The most distinctive residue at this site is a target arginine that the starting binder surrounds with acidic, polar and hydrophobic side chains from its second helix. The target is the catalytic N-terminal domain-containing protein annotated as a bacterial pyrroline-5-carboxylate reductase, and the binder is a 66-residue minibinder. All structures and outcomes here are computer predictions, with nothing measured at the bench.

Target: MLRHSRPDPLRRGVLIAGGCALLVALAPRSAAAQTTSGMRIGIIGAGRMGGTIGGLWVKAGHPVMLSSRHPDELKDLVAGLGPLAKAGTVAEAIAFGEALFIAVPYGALPQIGKDYGGALKGKILLDACNAVAGRDGTTVADEVEQEGIGVVSQKYLGGARLVRAFNTMSYAIFAREANRPPPRLAIPIAGDDPEAVKVAAALVTDAGFDPVVVGKLADARKFQRGGPGYGQSVSAAELRQKLSLAP

Starting binder: MSKPEKEFIKNAKQLRKEFLKDLEKAFSDYENSEEGTKEGLKRLLENIVLAYEEYVESLTDIFLEM

Predicted starting complex, target first:
């Protein structure tokens, strides 16, 4: 069987069977990439961060539902992201997502946990929220400083399988640096659930960055606001060095 | 001045203090860095942008809550 060949030695998948001159070079897909292929993502918070990272996941082929209290106001944002993006209520986004991303003012997390705790139970949730005293109150900001943001976020969000991610840099810099030639911008992540951490790392990769697993949620203090991993526009190797992590 | 307006002004002043603290840290990190001048300046500018984004987004958030 003859096939009409294309000049594509390494960049395309194999297709078709037949008359012998079949040469398809497939790069092995990572197990993490296979785990997240086409995974639906629900986004809590359709501000600049939620829209930016949601857009990067749409580009990577993920169906994405962005949410806010007023989903009708999201139609222009969603139209700009393309056909894999849609808008919904917070409850709809939680039900939609096989994994979740939250990017809201930190002071909203206790109420989100109260309102949606049942729906959040067991969900993998990437948390990008940072505590800011003038917005979220000094009580919350002091709690985060004393206990570490990963511990405090888990307290508020209860049964979710929480992973700290995407809290360390400007949304504009994420948009600019996504999918740059290697080495890519490093994204530190931390979580207590190994499966959730693997999924989060794959989603970081799909968004166009290099994940760095820092540790458990208690270790997220290392890259919260004010920590040595915050605001570090560096490669994964450089970030591992800065945080004294294994190569 | 109404109670929500008084609270907004108080919170906005706190946000300004936090922004200035973030800037001071960014300049201190630049002064203490062992990076080359070009790399150090790039990181300083990125951290200024990061601090400014946090300030503006937070100020917007408290205004919308008012």
């Amino acid at each position: 069987m003859l096939r009409h060949s294309r000049p594509d030695p390494l960049r395309r998948g194999v297709l078709i069977a037949g008359g012998c001159a079949l040469l398809v070079a497939l790069a092995p897909r990572s197990a993490a990439a296979q785990t997240t292929s086409g995974m639906r993502i629900g986004i809590i918070g359709a501000g600049r961060m939620g829209g930016t990272i949601g857009g990067l996941w749409v580009k990577a082929g993920h169906p994405v539902m962005l949410s806010s209290r007023h989903p009708d106001e999201l139609k222009d944002l969603v139209a700009g992201l393309g056909p894999l993006a849609k808008a919904g209520t917070v409850a709809e986004a939680i039900a939609f997502g096989e994994a979740l991303f939250i990017a809201v003012p930190y002071g909203a997390l206790p109420q989100i946990g109260k309102d949606y705790g049942g729906a959040l139970k067991g969900k993998i949730l990437l948390d990008a929220c940072n505590a800011v005293a003038g917005r979220d109150g000094t009580t919350v900001a002091d709690e985060v400083e004393q206990e570490g943001i990963g511990v405090v976020s888990q307290k508020y969000l209860g049964g979710a399988r929480l992973v700290r991610a995407f809290n360390t840099m400007s949304y504009a810099i994420f948009a600019r640096e996504a999918n740059r030639p290697p080495p890519r911008l490093a994204i530190p992540i931390a979580g207590d659930d190994p499966e959730a951490v693997k999924v989060a790392a794959a989603l970081v990769t799909d968004a166009g960055f290099d994940p760095v697993v820092v540790g458990k949620l208690a270790d997220a203090r290392k890259f919260q606001r004010g920590g040595p991993g915050y605001g570090q526009s560096v490669s994964a190797a450089e970030l591992r060095q800065k945080l004294s992590l294994a190569p | 001045m109404s109670k929500p307006e008084k609270e907004f002004i108080k919170n906005a002043k706190q946000l300004r203090k936090e922004f200035l603290k973030d800037l001071e840290k960014a300049f201190s990190d630049y002064e203490n860095s062992e990076e080359g001048t070009k790399e150090g300046l790039k990181r300083l500018l990125e951290n200024i942008v990061l601090a400014y984004e946090e300030y503006v987004e937070s100020l917007t958030d408290i205004f919308l809550e008012m």

That arginine is target R135, met by binder E54, S58, D61 and I62. Below, every residue numbered above 66 is the target's, and the rest are the binder's. Each step edits the current lead, initially the starting binder.

The first step makes E18F and E46V, and computed binding goes down sharply. E18, on helix 1, hydrogen-bonds to the backbone of A133 and G134, while E46, on helix 2, pairs with R176 and hydrogen-bonds to S233. Neither replacement can make those bonds, but the variant has no reliable pose, so its contacts are unknown.

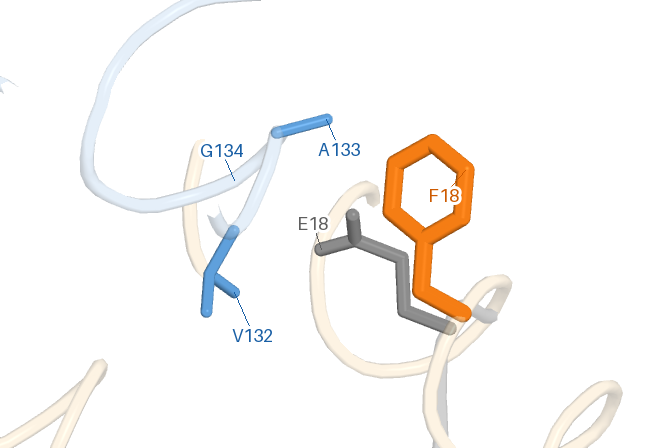
E18F laid onto the earlier pose beside target V132, A133 and G134, with the old side chain gray, the new one orange and the target blue. Each close-up shows one of several predicted models, with close polar atoms joined by dashes; some don't hold up in repeat predictions, and the text doesn't count them.

Next come E46D and L50F, which together are predicted to boost binding. The shorter D46 keeps the bonds to R176 and S233 and now also rests against S233. F50 retains leucine's contacts with M169, S170 and Y230 and adds T168 and G231, probably filling the space between these loops better. Either edit could be responsible, and both enter the current lead.

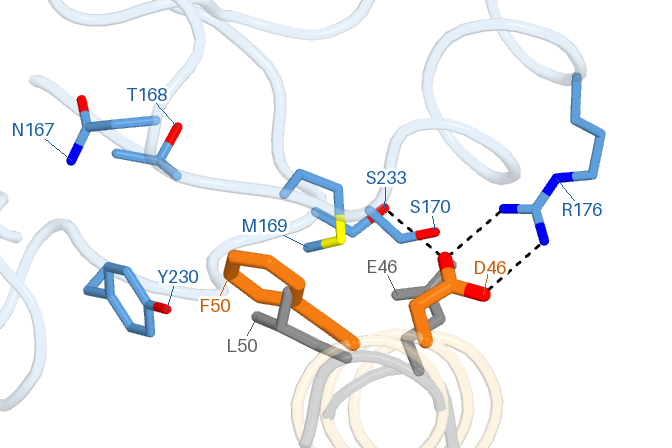
L50F and E46D with target T168, M169, S170, R176, Y230 and S233.

With E35D and D61Y, computed binding goes up. Shortening loop residue 35 takes its negative charge away from E238, which may relieve repulsion. Y61 gives up aspartate's salt bridge to R135, but still lies against that arginine and also reaches P105. Both edits are carried forward.

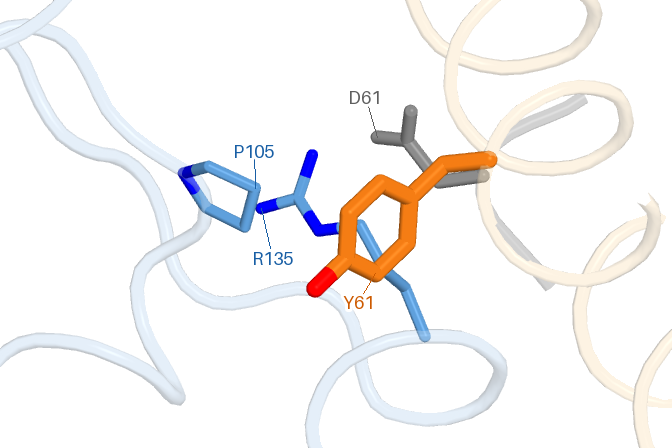
D61Y with target P105 and R135.

E53R with I62Q is expected to hurt. E53 hydrogen-bonds to S170 and the backbone of Y171, whereas arginine only grazes that stretch. Q62 gains backbone hydrogen bonds to G134 and R135, but neighbouring S58 loses its bond to R135. The new bonds apparently do not cover the losses.

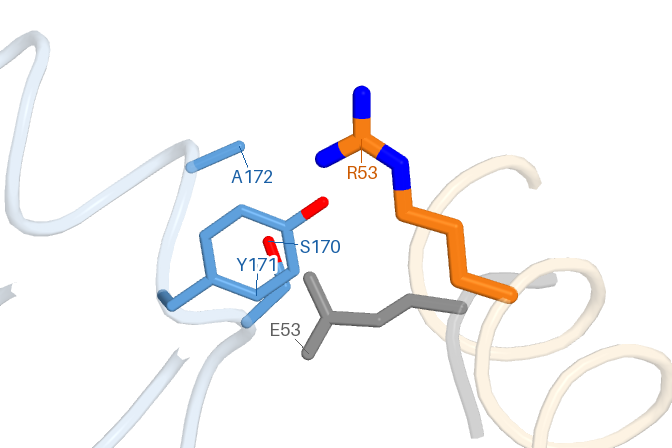
E53R with target S170, Y171 and A172.

The following step, D46E with V49A, is predicted to diminish binding. Glutamate keeps the bonds to R176 and S233 but loses aspartate's close fit against M169 and S233. Alanine no longer reaches I173, which valine touches. The charge is unchanged, so poorer packing is a plausible cause.

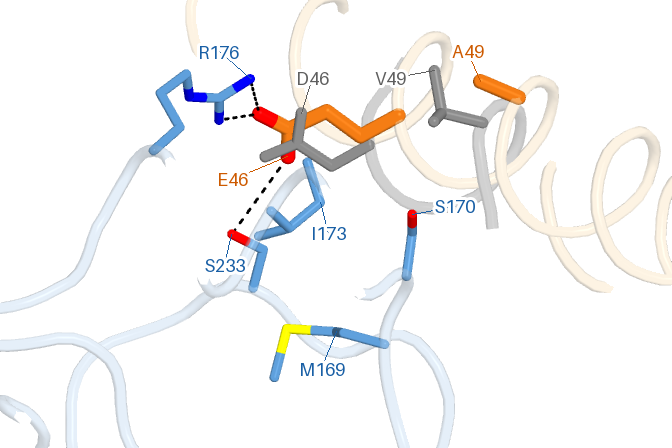
D46E and V49A with target M169, I173, R176 and S233.

R43V and E53S leave computed binding about where it is. V43 stays against V234 but drops the salt bridge to E238, and S53 lacks glutamate's hydrogen bonds to S170 and Y171. These polar contacts seem dispensable, perhaps because water is an equally good partner. The current lead is unchanged.

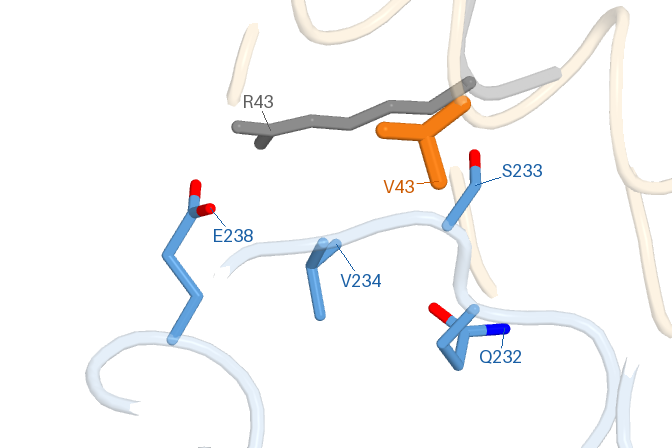
R43V with target Q232, S233, V234 and E238.

Q14L and E53L also make no real difference to predicted binding. L14 keeps glutamine's contact with G134 but loses A133. L53 leans on Y171 without hydrogen bonding, while binder E57 picks up a bond to that tyrosine. Position 53 again manages without an acid, though neither edit is kept.

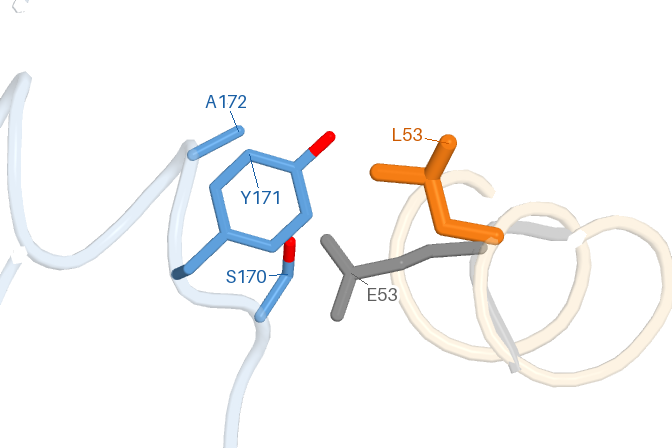
E53L with target S170, Y171 and A172.

When D46E is paired with E54R, computed binding goes down. E46 loses contact with M169 and, this time, the hydrogen bond to S233. E54 forms a salt bridge with R135, whereas R54 puts a positive charge beside R225. Repulsion there may outweigh its new hydrogen bond to Y230.

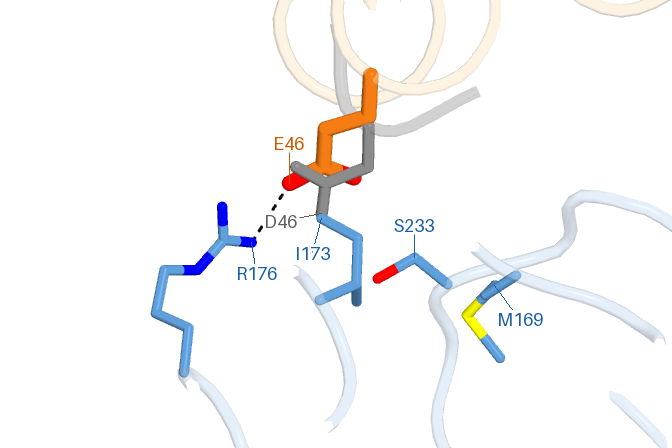
D46E with target M169, I173, R176 and S233.

For N11S with Y61E, predicted binding holds steady. N11 only skims G134, and serine adds a hydrogen bond to its backbone. E61 touches P105 and R135 just as tyrosine does, which suggests that reach matters more here than an aromatic ring. The current lead keeps N11 and Y61.

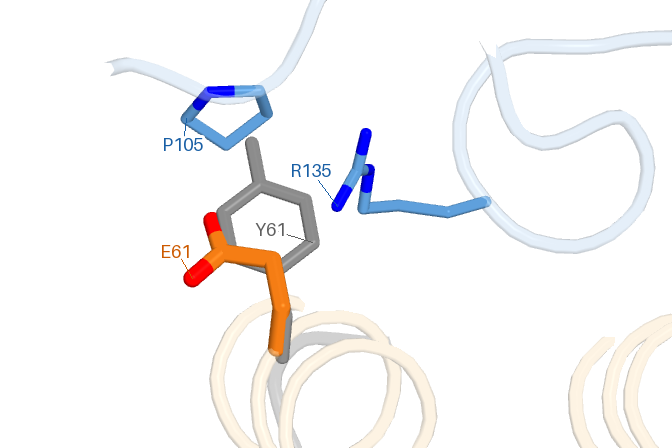
Y61E with target P105 and R135.

L15Y plus E54D is expected to hurt badly. Leucine sits against G134, but the larger tyrosine lies against R135 instead. D54 preserves the salt bridge to R135 yet falls short of V132. The pose shifts, and binder Q14 and E18 come off A133, so keeping the charge pair is apparently not enough.

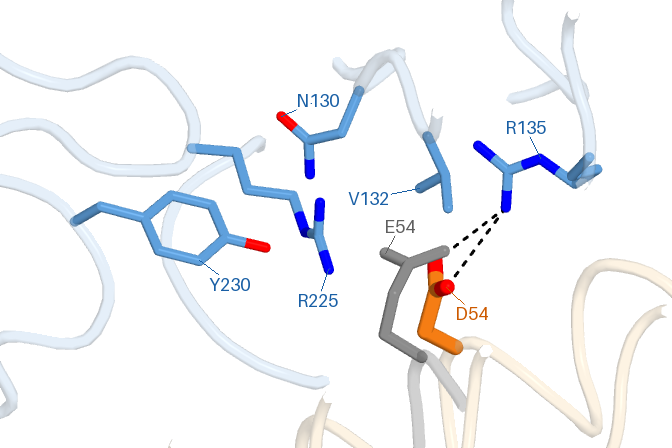
E54D with target V132, R135, R225 and Y230.

Computed binding goes down with E18K and K42R. In the current lead, E18 pairs with R225 as well as bonding to the backbone of A133 and G134. Lysine loses those bonds and faces R225 with the same charge, and binder K25 and D29 lose hydrogen bonds too. R42 gains bonds to S233, but loses lysine's salt bridge to E177 and remains near positive R176 and R180.

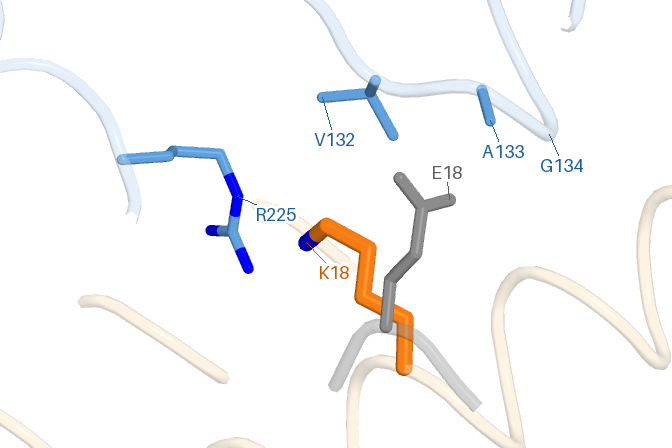
E18K with target V132, A133, G134 and R225.

Q14N and E54P are predicted to diminish binding. The shorter N14 leaves A133 and hardly reaches G134. Proline removes the salt bridge to R135 and makes only glancing contact with V132. It also lacks a backbone NH, so it may strain helix 2.

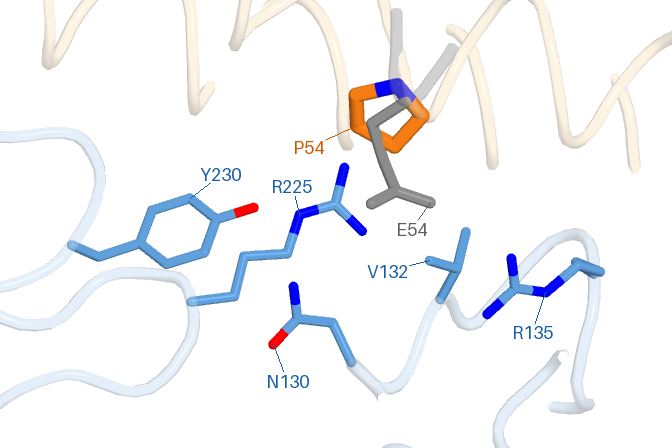
E54P with target V132, R135 and R225.

The step combining E18L and I62W sends computed binding far down. L18 touches R225, but gives up the salt bridge and glutamate's hold on V132, A133 and G134. Binder K25 also slips from G226. W62 stays against R135 and adds a backbone hydrogen bond to G134, so the losses around position 18 look the likelier cause.

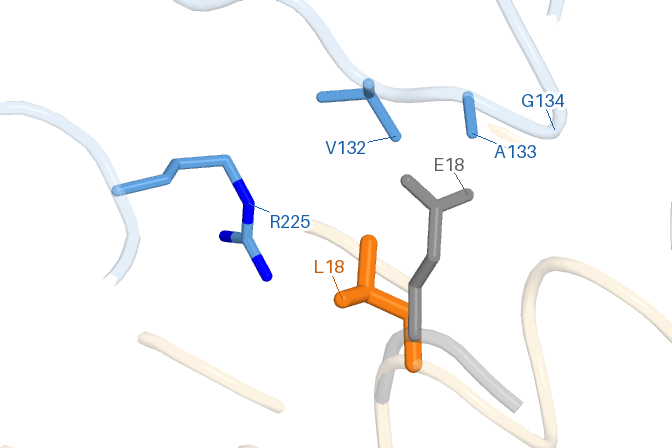
E18L with target V132, A133, G134 and R225.

R43L together with E53Y is expected to hurt. L43 trades the salt bridge to E238 for wider contact along Q232, S233 and V234, while binder D29 loses its bond to Q232. Y53 lies against Y171 and A172 without glutamate's hydrogen bonds. The variant with V43 and S53 lacks the same bonds from these positions at no clear predicted cost, so bulk may be the problem.

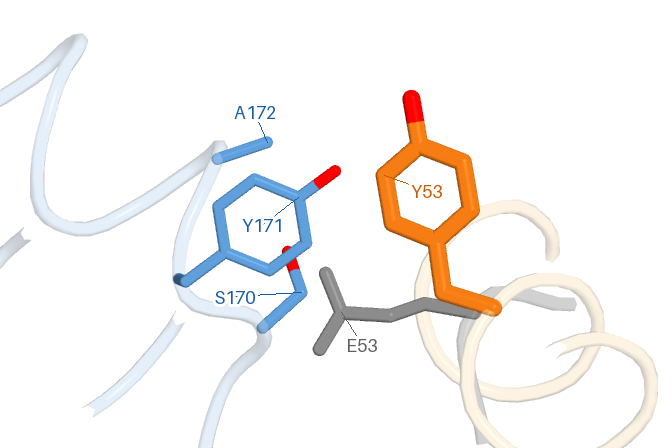
E53Y with target S170, Y171 and A172.

L15F and K25E bring a steep drop in computed binding. F15 spreads from G134 onto V132 and R135, but binder Q14 loses A133 and G134, and E18 loses V132, as though the ring crowds them out. K25 lies along G226 and G227 and hydrogen-bonds to the backbone of G227 and Y230. Glutamate cannot donate such bonds and makes no lasting contact.

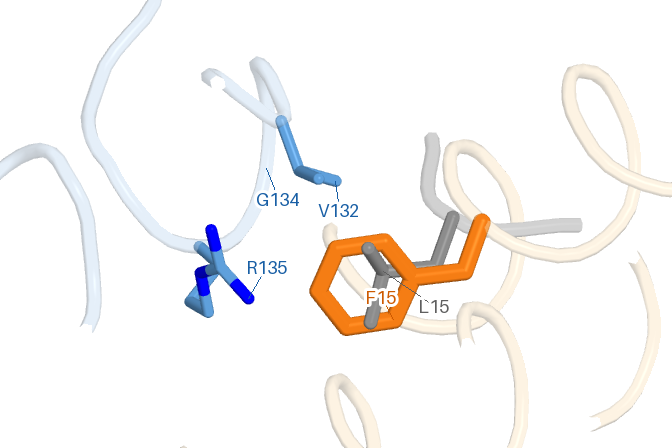
L15F with target V132, G134 and R135.

Q14R with F50Y is predicted to diminish binding greatly. R14 swaps A133 for T138. Y50 gains hydrogen bonds to Y230 and the backbone of N167, but loses G231, and nearby D46 loses M169 and its bond to S233. Accommodating the hydroxyl may disturb this snug region, although R14 could contribute.

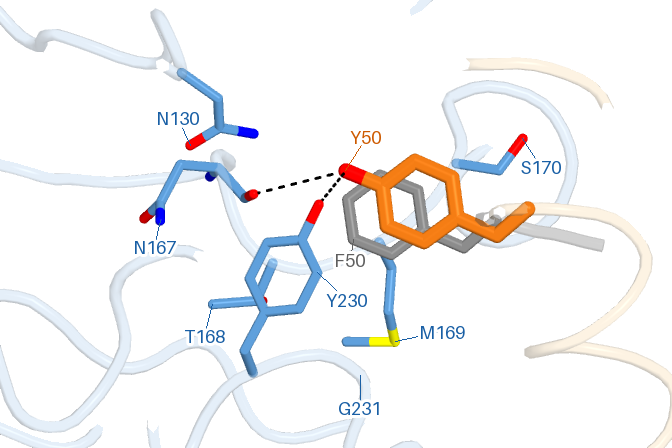
F50Y with target N167, T168, M169, S170, Y230 and G231.

D29F and D46L make computed binding go down a long way. F29 merely brushes Q232, where aspartate forms a hydrogen bond. L46 keeps only the contact with I173, losing M169, S233 and the salt bridge to R176. A hydrophobic side chain probably leaves that arginine poorly partnered.

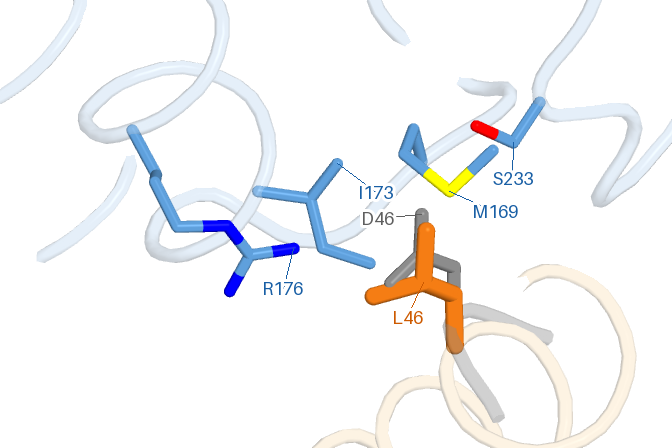
D46L with target M169, I173, R176 and S233.

The best design overall is the current lead, carrying E35D, D46 from E46D, L50F and D61Y. Its predicted binding is far better than the start's, and its interface is modelled with confidence.

Final binder: MSKPEKEFIKNAKQLRKEFLKDLEKAFSDYENSEDGTKEGLKRLLDNIVFAYEEYVESLTYIFLEM

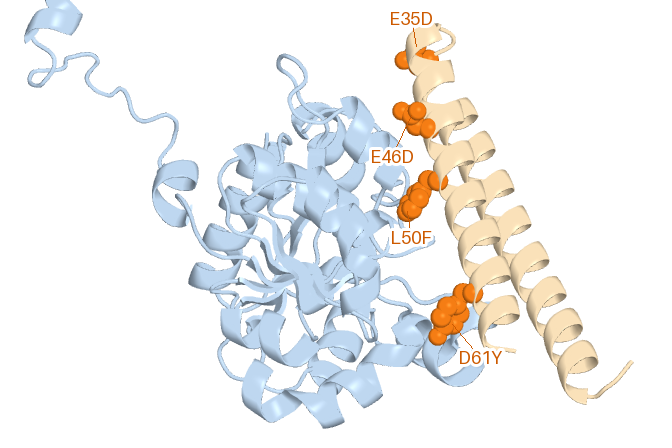
The whole final complex, with the target pale blue, the binder pale orange and side chains that differ from the start as orange spheres.

Since every step pairs edits, preferences at single positions are inferences. On binder helix 2, the predictions favor a short acid at 46 for target R176 and S233, with valine at 49 against I173. They favor phenylalanine at 50, between the loops carrying M169 and Y230. Position 54 suits glutamate, which reaches both V132 and R135, and 61 suits a side chain long enough to touch P105.

On helix 1, they favor glutamate at 18 for R225 and the A133 and G134 backbone, leucine at 15, and lysine at 25 and aspartate at 29 for the loop running from G226 to Q232. Positions 43 and 53 look more tolerant, accepting valine and serine respectively.

The changes to avoid, on these predictions, are hydrophobic residues at 18 or 46, positive charges facing R225, aromatic rings at 15, a hydroxyl on the ring at 50, and aspartate or proline at 54.